Nanobody replacements against a Verrucomicrobiae VapC family toxin

Target, a type II toxin-antitoxin system VapC family toxin: MKVLVDSHIAVWWLDDPSRLSQRAREVIADPANEVFLSAATVWELGLKIAKGKLLMPVDFTDVLREDGFSDLPITVDHANASIHLPRHHGDPFDRLLIAQAIVDDLVLITRDAAMFEYELALLKG

Starting nanobody: EVQLVESGGGLVQAGGSLRLSCVASGITVEDYGLAWYRQPPGNERDWVATIVDDELRYADSVKGRFTVSRDNAKNTLYLQMNSLEPEDTATYYCWDHENRIWGQGTLVTVSS

Modelled complex:
């Protein structure tokens, strides 16, 4: 399966995978699956690190790539789709992830209940 | 493999109550993201309610009148609908977010 992780899922995978659901851990660890890391997530986490709000290595993207995560760029279609989402979630980074998952037909791994208000493929993280 | 079977719909007068059930097989309601949707006649399908772990979320149009819950032993998701209004008339669907599977739906008709 093709999956996209949100920022909390990515942080938990790096810091303490036991905080993830058993199913999320199994899906991310399985080499038969494609696990994507969005440019939106890299940007969000990078901003938090720069502001001192998140203690994480600045090379966290390279660590995730070494774990087998594939890059997911933000396209114009992703940005446009995010604008047209219903107003269940106000965070622009999370709205981009939802849009990317819909447009690219990915299963978004998350524990944020607000994302479950949208009609898309979700796996409880 | 994955099946969702809704039941409990029917004809009810305005102000009345109904309890809908969604029985799941091939997944567990505790571990999966399940939601209730509804489709009014001639309209698009709308999100109604979601339960994720202990967090409950509701569409503004149903807050305070509808309650979503689950029974893990029966592998069943419920929607308790109180103070029903004619605009609640719709086919109600259970939705599995991970597998992108709909149930067959159960019709609720609220007469004035």
């Amino acid at each position: 399966m093709k999956v996209l992780v949100d920022s909390h899922i990515a942080v938990w995978w790096l810091d303490d995978p036991s905080r993830l659901s058993q199913r999320a851990r199994e899906v991310i660890a399985d080499p038969a699956n494609e696990v994507f890391l969005s440019a939106a997530t890299v940007w969000e986490l990078g901003l938090k690190i720069a502001k001192g709000k998140l203690l994480m290595p600045v090379d966290f993207t390279d660590v995730l790539r070494e774990d087998g995560f594939s890059d997911l760029p933000i396209t114009v279609d992703h940005a446009n789709a995010s604008i047209h989402l219903p107003r269940h979630h106000g965070d622009p980074f999370d709205r981009l992830l939802i849009a990317q998952a819909i447009v690219d037909d990915l299963v978004l791994i998350t524990r944020d209940a607000a994302m479950f208000e949208y009609e898309l493929a979700l796996l409880k993280g | 493999e994955v099946q969702l079977v809704e039941s409990g719909g029917g004809l009810v007068q305005a102000g009345g109550s109904l309890r809908l059930s969604c029985v799941a097989s091939g997944i567990t309601v505790e571990d999966y993201g399940l939601a209730w949707y509804r489709q009014p006649p001639g309209n698009e399908r709308d999100w109604v309610a979601t339960i994720v772990d202990d967090e409950l979320r509701y569409a503004d149009s149903v807050k305070g009148r509808f309650t979503v819950s689950r029974d893990n032993a029966k592998n069943t998701l419920y929607l308790q609908m109180n103070s029903l209004e004619p605009e609640d008339t719709a086919t109600y669907y259970c939705w599995d977010h991970e597998n992108r599977i709909w149930g067959q739906g159960t019709l609720v008709t609220v007469s004035s």

The site lies mainly along the target's C-terminal stretch, where a helix bearing Ala113, Phe116 and Glu117 leads through a loop into the strand from Leu122 to Lys124. Arg23 and Asp105 lie nearby. Numbering is sequential along each chain, with no antibody scheme applied. All structures and binding effects here are computed and would need checking by experiment. Each mutant is made from and compared with the baseline, the best design up to that point.

1. Binder His97, in CDR3, rests against target Phe116 and Leu122 and hydrogen-bonds to the backbone of Phe116, Leu120 and Leu122. Is H97M expected to increase affinity? No, a large decrease is expected. The mutant cannot be placed reliably on the target, so the cause is uncertain, though a long, flexible chain may be a poor substitute for a compact ring.

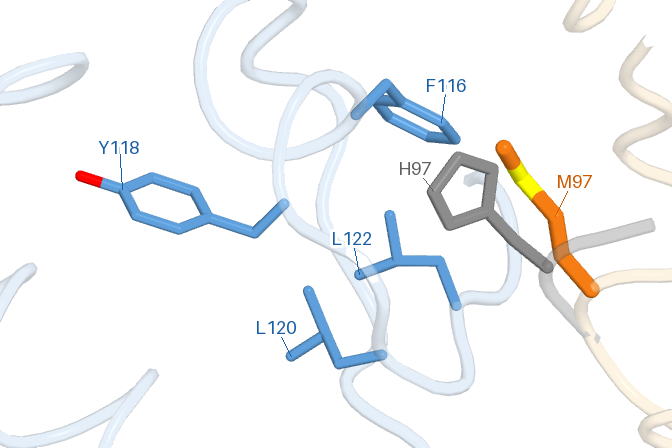
H97M near target Phe116, Tyr118, Leu120 and Leu122, with the old side chain gray, the new one orange and target residues blue. Dashes in these pictures mark polar contacts in a single prediction; a bond that most other predictions lack is treated as absent in the text.

2. Binder Gly33, in CDR1, only grazes target Phe116. Does G33Y outperform the baseline in predicted binding? No, it underperforms. Tyrosine reaches target Phe116 and Leu122 through Lys124 and hydrogen-bonds to the Thr110 backbone. But binder Thr50 loses its hydrogen bond, and Val52 and Asp53 no longer nestle against target Lys124, suggesting that the ring crowds its neighbors.

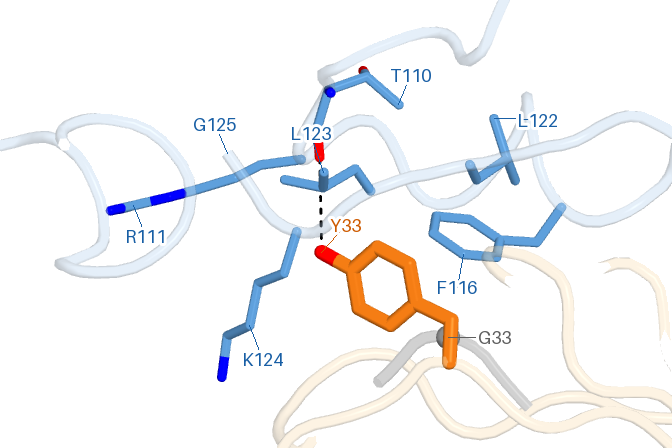
G33Y among target Thr110, Phe116, Leu122, Leu123 and Lys124.

3. With binder Gly33 still just brushing target Phe116, is G33P predicted to be beneficial, detrimental or neutral? Neutral. Proline settles against target Phe116 and Lys124, but the added contact brings no clear gain, and glycine stays.

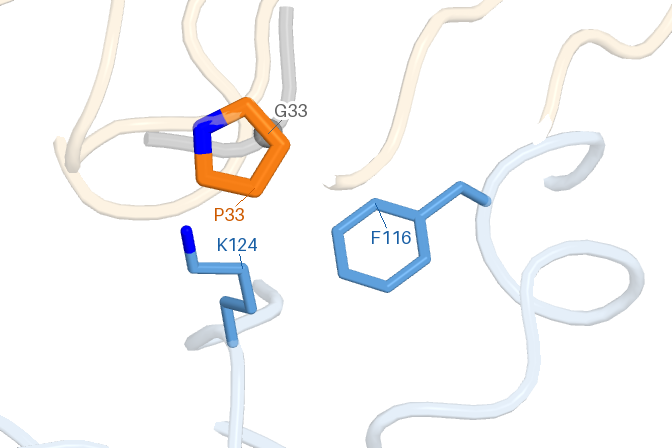
G33P beside target Phe116 and Lys124.

4. Binder Tyr32, in CDR1, hydrogen-bonds to target Arg23, while Thr50, in CDR2, touches Phe116 and hydrogen-bonds to its backbone. Would you expect Y32E+T50V to loosen the binder's hold? No, the modelled hold tightens, and both replacements enter the baseline. Glu32 only skims target Lys124, Val50 keeps the Phe116 contact, and binder His97 trades its bond to the Leu120 backbone for one to Tyr118. Valine may suit the aromatic surface, but neither replacement can be credited alone.

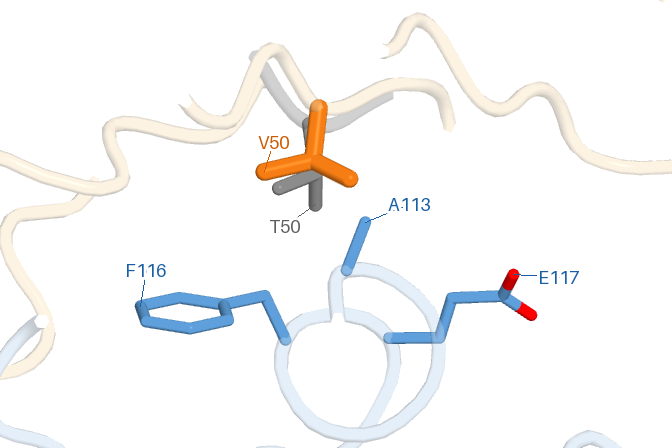
T50V with target Ala113, Phe116 and Glu117.

5. On this baseline, binder Gly33 again makes only glancing contact with target Phe116. Is G33P expected to raise affinity here? Yes, an increase is expected, and proline is kept. It lies against target Phe116 and Lys124 as before, while binder Val52 loses touch with Lys124. Proline may steady CDR1 in a way that pays off only alongside the previous pair of replacements.

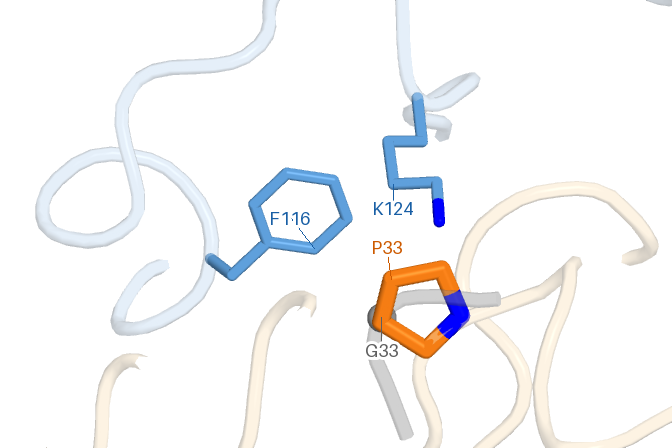
G33P next to target Phe116 and Lys124.

6. Binder Asp53, in CDR2, lies against target Lys124 and forms a salt bridge with it. Does D53N beat the baseline in predicted binding? No, it falls behind. Asparagine contacts target Arg111 instead, and binder His97 switches its bond back from Tyr118 to Leu120. Since the two side chains are similar in size, the lost negative charge is the likely cause.

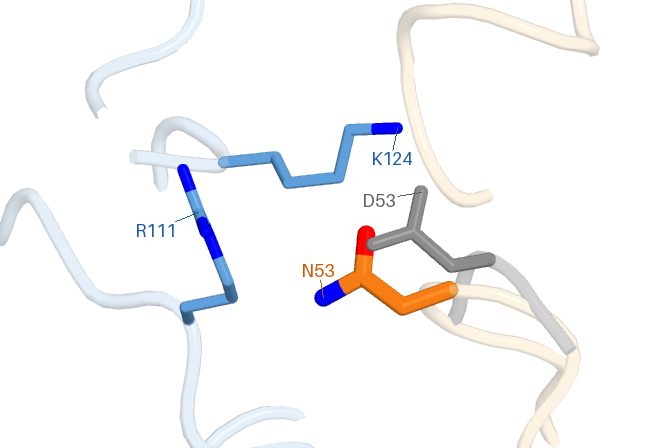
D53N with target Arg111 and Lys124.

7. Binder His97 touches target Phe116 and Leu122 and hydrogen-bonds to the backbone of Phe116, Tyr118 and Leu122. Should H97P be beneficial, detrimental or neutral for computed binding? Beneficial, and it joins the baseline. Proline gives up the side-chain hydrogen bonds but keeps both nonpolar contacts and the backbone pairing with Leu122. Binder Arg45 gains a salt bridge to target Glu119 and Val52 regains Lys124, while Trp95 leaves Glu119. A rigid ring may hold CDR3 in shape where methionine cannot.

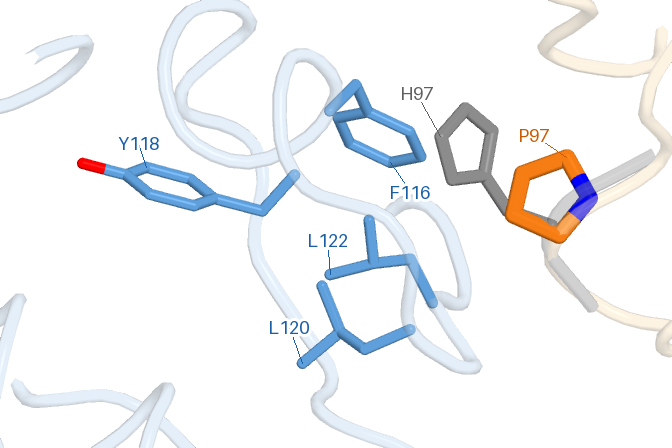
H97P with target Phe116, Tyr118, Leu120 and Leu122.

8. Binder Pro33 sits against target Phe116 and Lys124. Would P33E be expected to weaken the hold? Yes, the predicted hold weakens. Glutamate keeps both contacts and adds a salt bridge to Lys124, but binder Arg45, Trp47 and Val52 lose their links to target Glu119, His88 and Lys124, respectively. A compact, rigid residue seems worth more here than another charge pair.

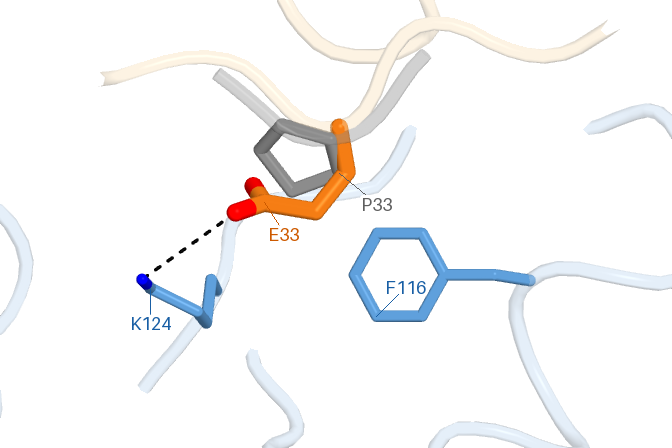
P33E beside target Phe116 and Lys124.

9. Binder Glu55, in CDR2, touches target Ala113. Is E55D expected to increase affinity? No, little change is expected, and glutamate stays. Aspartate still reaches Ala113, so the shorter chain seems sufficient. The salt bridge from binder Arg45 to target Glu119 disappears at no evident cost.

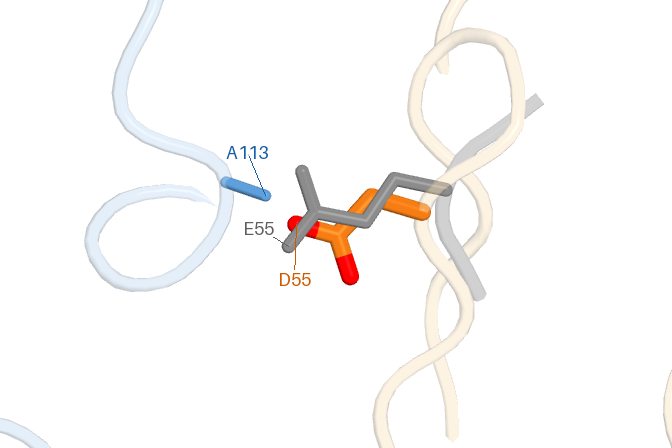
E55D beside target Ala113.

10. Binder Arg57, in CDR2, runs along target Ala113 and Ala114 and forms a salt bridge with Glu117. Does R57I outperform the baseline in modelled binding? No, it does far worse. Isoleucine retains only Ala113, probably because it lacks both the reach and the charge to engage the rest of this helix.

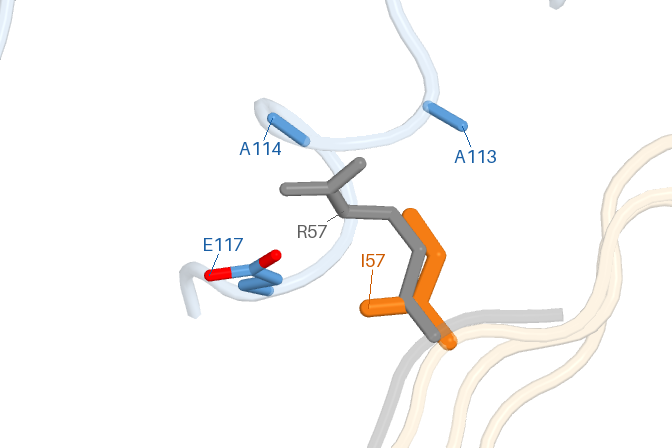
R57I with target Ala113, Ala114 and Glu117.

11. Binder Arg100, in CDR3, forms a salt bridge with target Asp105 and leans on Ala121. Is the predicted effect of R100Y beneficial, detrimental or neutral? Detrimental. Tyrosine contacts target Leu120 and Ala121, without the salt bridge. Binder Glu98 loses its backbone pairing with Leu122 and bonds to the Lys124 backbone, while binder Tyr37 loses its bond to the Tyr118 backbone. The bulky ring may push CDR3 out of alignment.

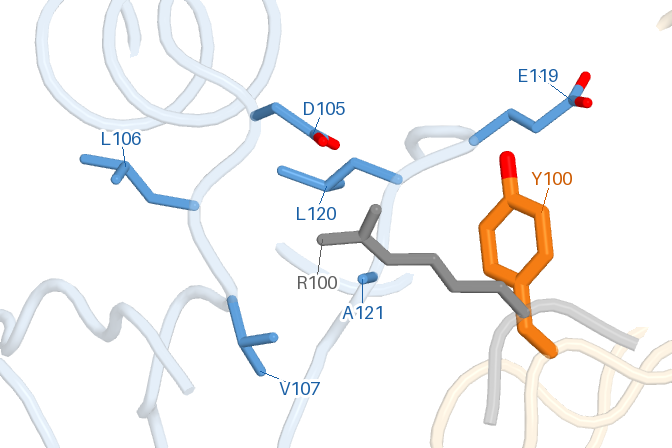
R100Y near target Asp105, Val107, Leu120 and Ala121.

12. In CDR2, binder Val52 fits against target Ala113, Phe116 and Lys124, and Glu55 touches Ala113. Would you expect V52E+E55I to loosen the hold? Yes, the computed hold loosens greatly, and no dependable bound arrangement emerges. Burying a charge beside Phe116 could be costly, but the two replacements cannot be judged separately.

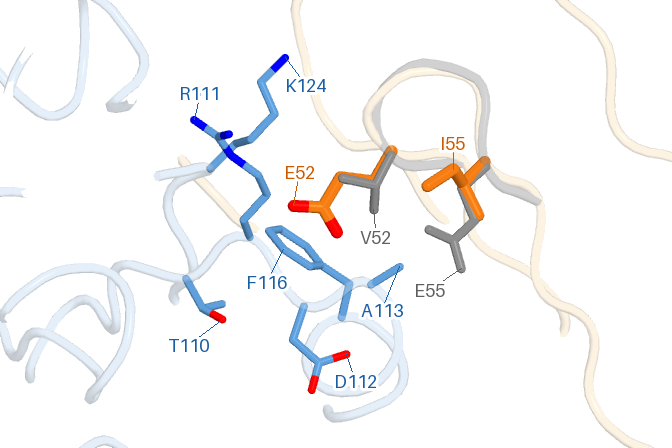
V52E+E55I, laid onto the earlier design's pose, near target Ala113, Phe116 and Lys124.

13. Binder Arg57 spans target Ala113 and Ala114 to pair with Glu117. Is R57K expected to improve affinity? No, a decrease is expected. Lysine keeps the positive charge yet touches only Ala113 and makes no salt bridge. Arginine's longer reach and broad guanidinium group appear to matter as well as its charge.

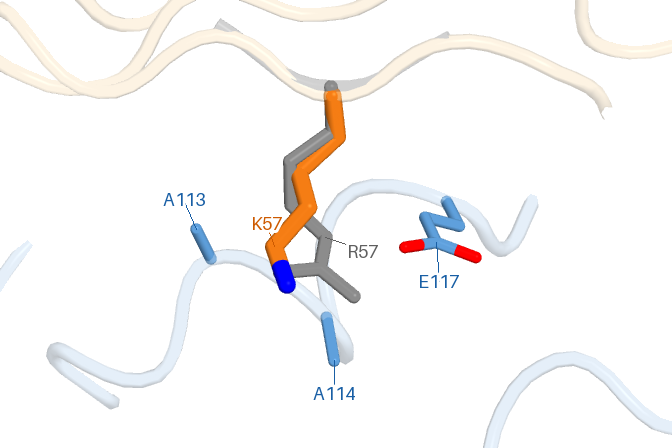
R57K with target Ala113, Ala114 and Glu117.

14. Binder Glu98, in CDR3, forms a salt bridge with target Arg23, touches Leu123 and pairs backbone to backbone with Leu122. Does E98Y surpass the baseline in predicted binding? Yes, and it is carried forward. Tyrosine keeps the backbone pairing and lies against target Met1, Arg23 and Leu123, while binder Glu32 takes over the salt bridge to Arg23. The gain probably comes from covering more nonpolar surface while Arg23 still has a partner.

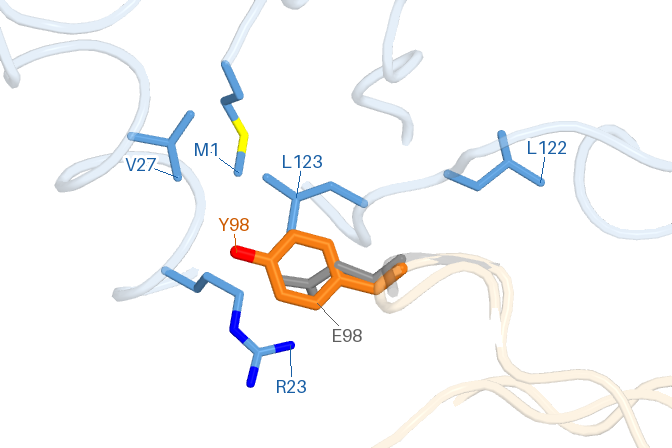
E98Y among target Met1, Arg23, Val27, Leu122 and Leu123.

15. Binder Arg57 contacts target Ala113, Ala114 and Glu117, while Pro97 meets Phe116 and pairs with the Leu122 backbone. Is R57Y+P97G predicted to help, hurt or make no difference? It hurts greatly, leaving no trustworthy model of the complex. The mutant removes both a charged anchor and a rigid ring, and either loss or both could be responsible.

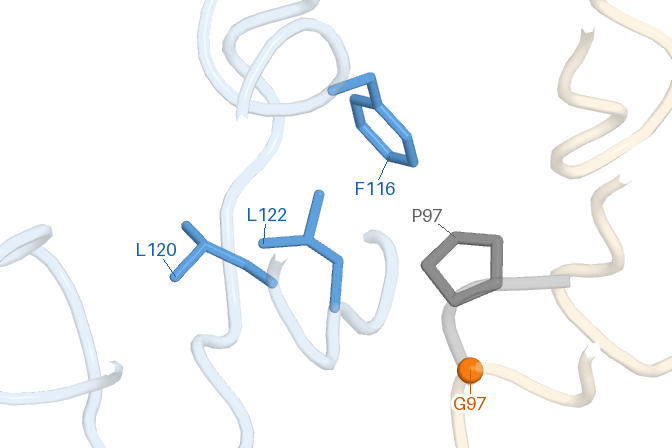
P97G near target Phe116, Leu120 and Leu122.

16. Binder Arg100 pairs with target Asp105 and touches Ala121. Would you expect R100L to loosen the hold? No, the predicted hold is about the same, and arginine stays. Leucine keeps the Ala121 contact, and binder Asp31 gains a backbone hydrogen bond with target Lys124. The Asp105 salt bridge thus looks dispensable, which points to shape as tyrosine's problem at this position.

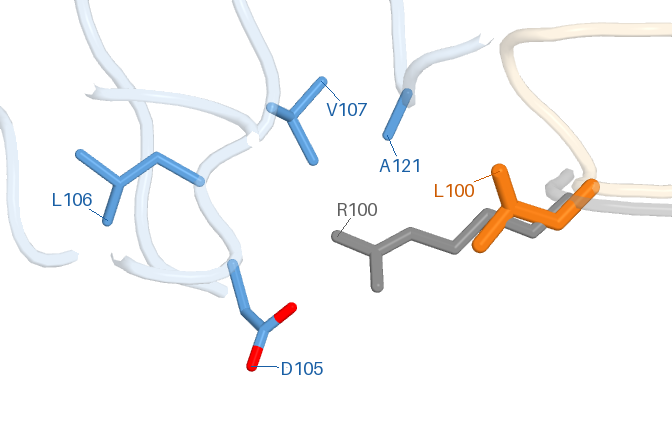
R100L near target Asp105, Leu106, Val107 and Ala121.

17. Binder Asp53 holds target Lys124 through close contact and a salt bridge. Is D53H expected to increase affinity? No, a large decrease is expected. Histidine still touches Lys124 but forms no salt bridge. As with asparagine, the missing negative charge is the likely reason, perhaps compounded by the larger ring.

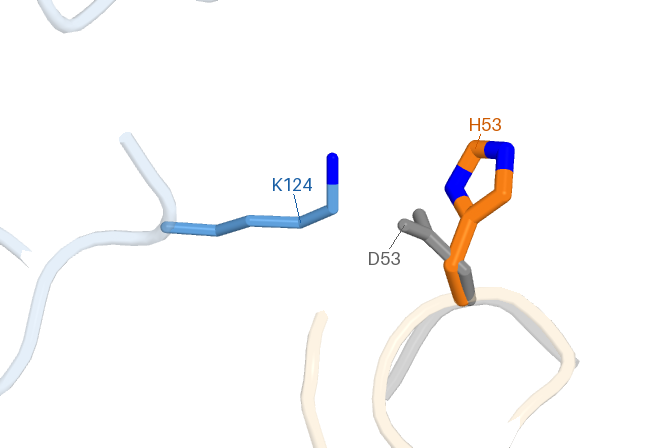
D53H beside target Lys124.

The best design overall carries Y32E+G33P+T50V+H97P+E98Y. It is predicted to bind far better than the starting nanobody, with a confidently modelled interface.

Final nanobody: EVQLVESGGGLVQAGGSLRLSCVASGITVEDEPLAWYRQPPGNERDWVAVIVDDELRYADSVKGRFTVSRDNAKNTLYLQMNSLEPEDTATYYCWDPYNRIWGQGTLVTVSS

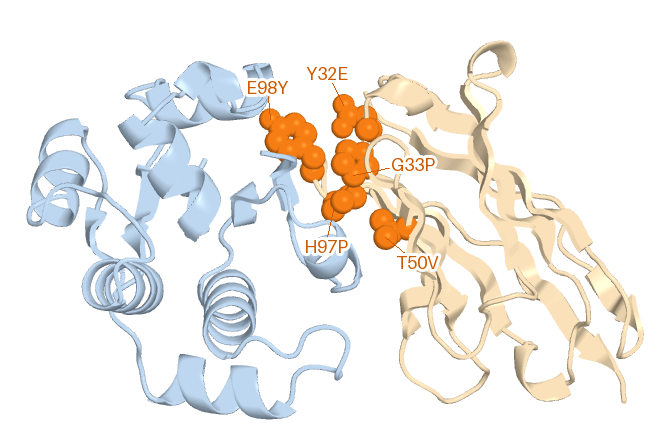
The final complex, with the target pale blue, the binder pale orange and side chains that differ from the start as orange spheres.

The predictions favor compact, nonpolar binder residues around target Phe116: prolines at 33 and 97, accompanied by valines at 50 and 52. They also favor backbone pairing of binder positions 97 and 98 with target Leu122, and a tyrosine at 98 to cover Met1, Arg23 and Leu123, with binder Glu32 supplying the charge for Arg23. Framework Tyr37, Trp47 and Trp102 support the site around target Glu117 and Glu119.

The charge pairs that appear to matter most are binder Asp53 with target Lys124 and binder Arg57 with target Glu117. Binder position 55 tolerates aspartate, and 100 tolerates leucine. The predictions argue against tyrosine at 33 or 100, glutamate at 33, methionine at 97, losing the acid at 53, and even lysine in place of Arg57. Added contacts tend to be favored only when the surrounding interface stays largely intact.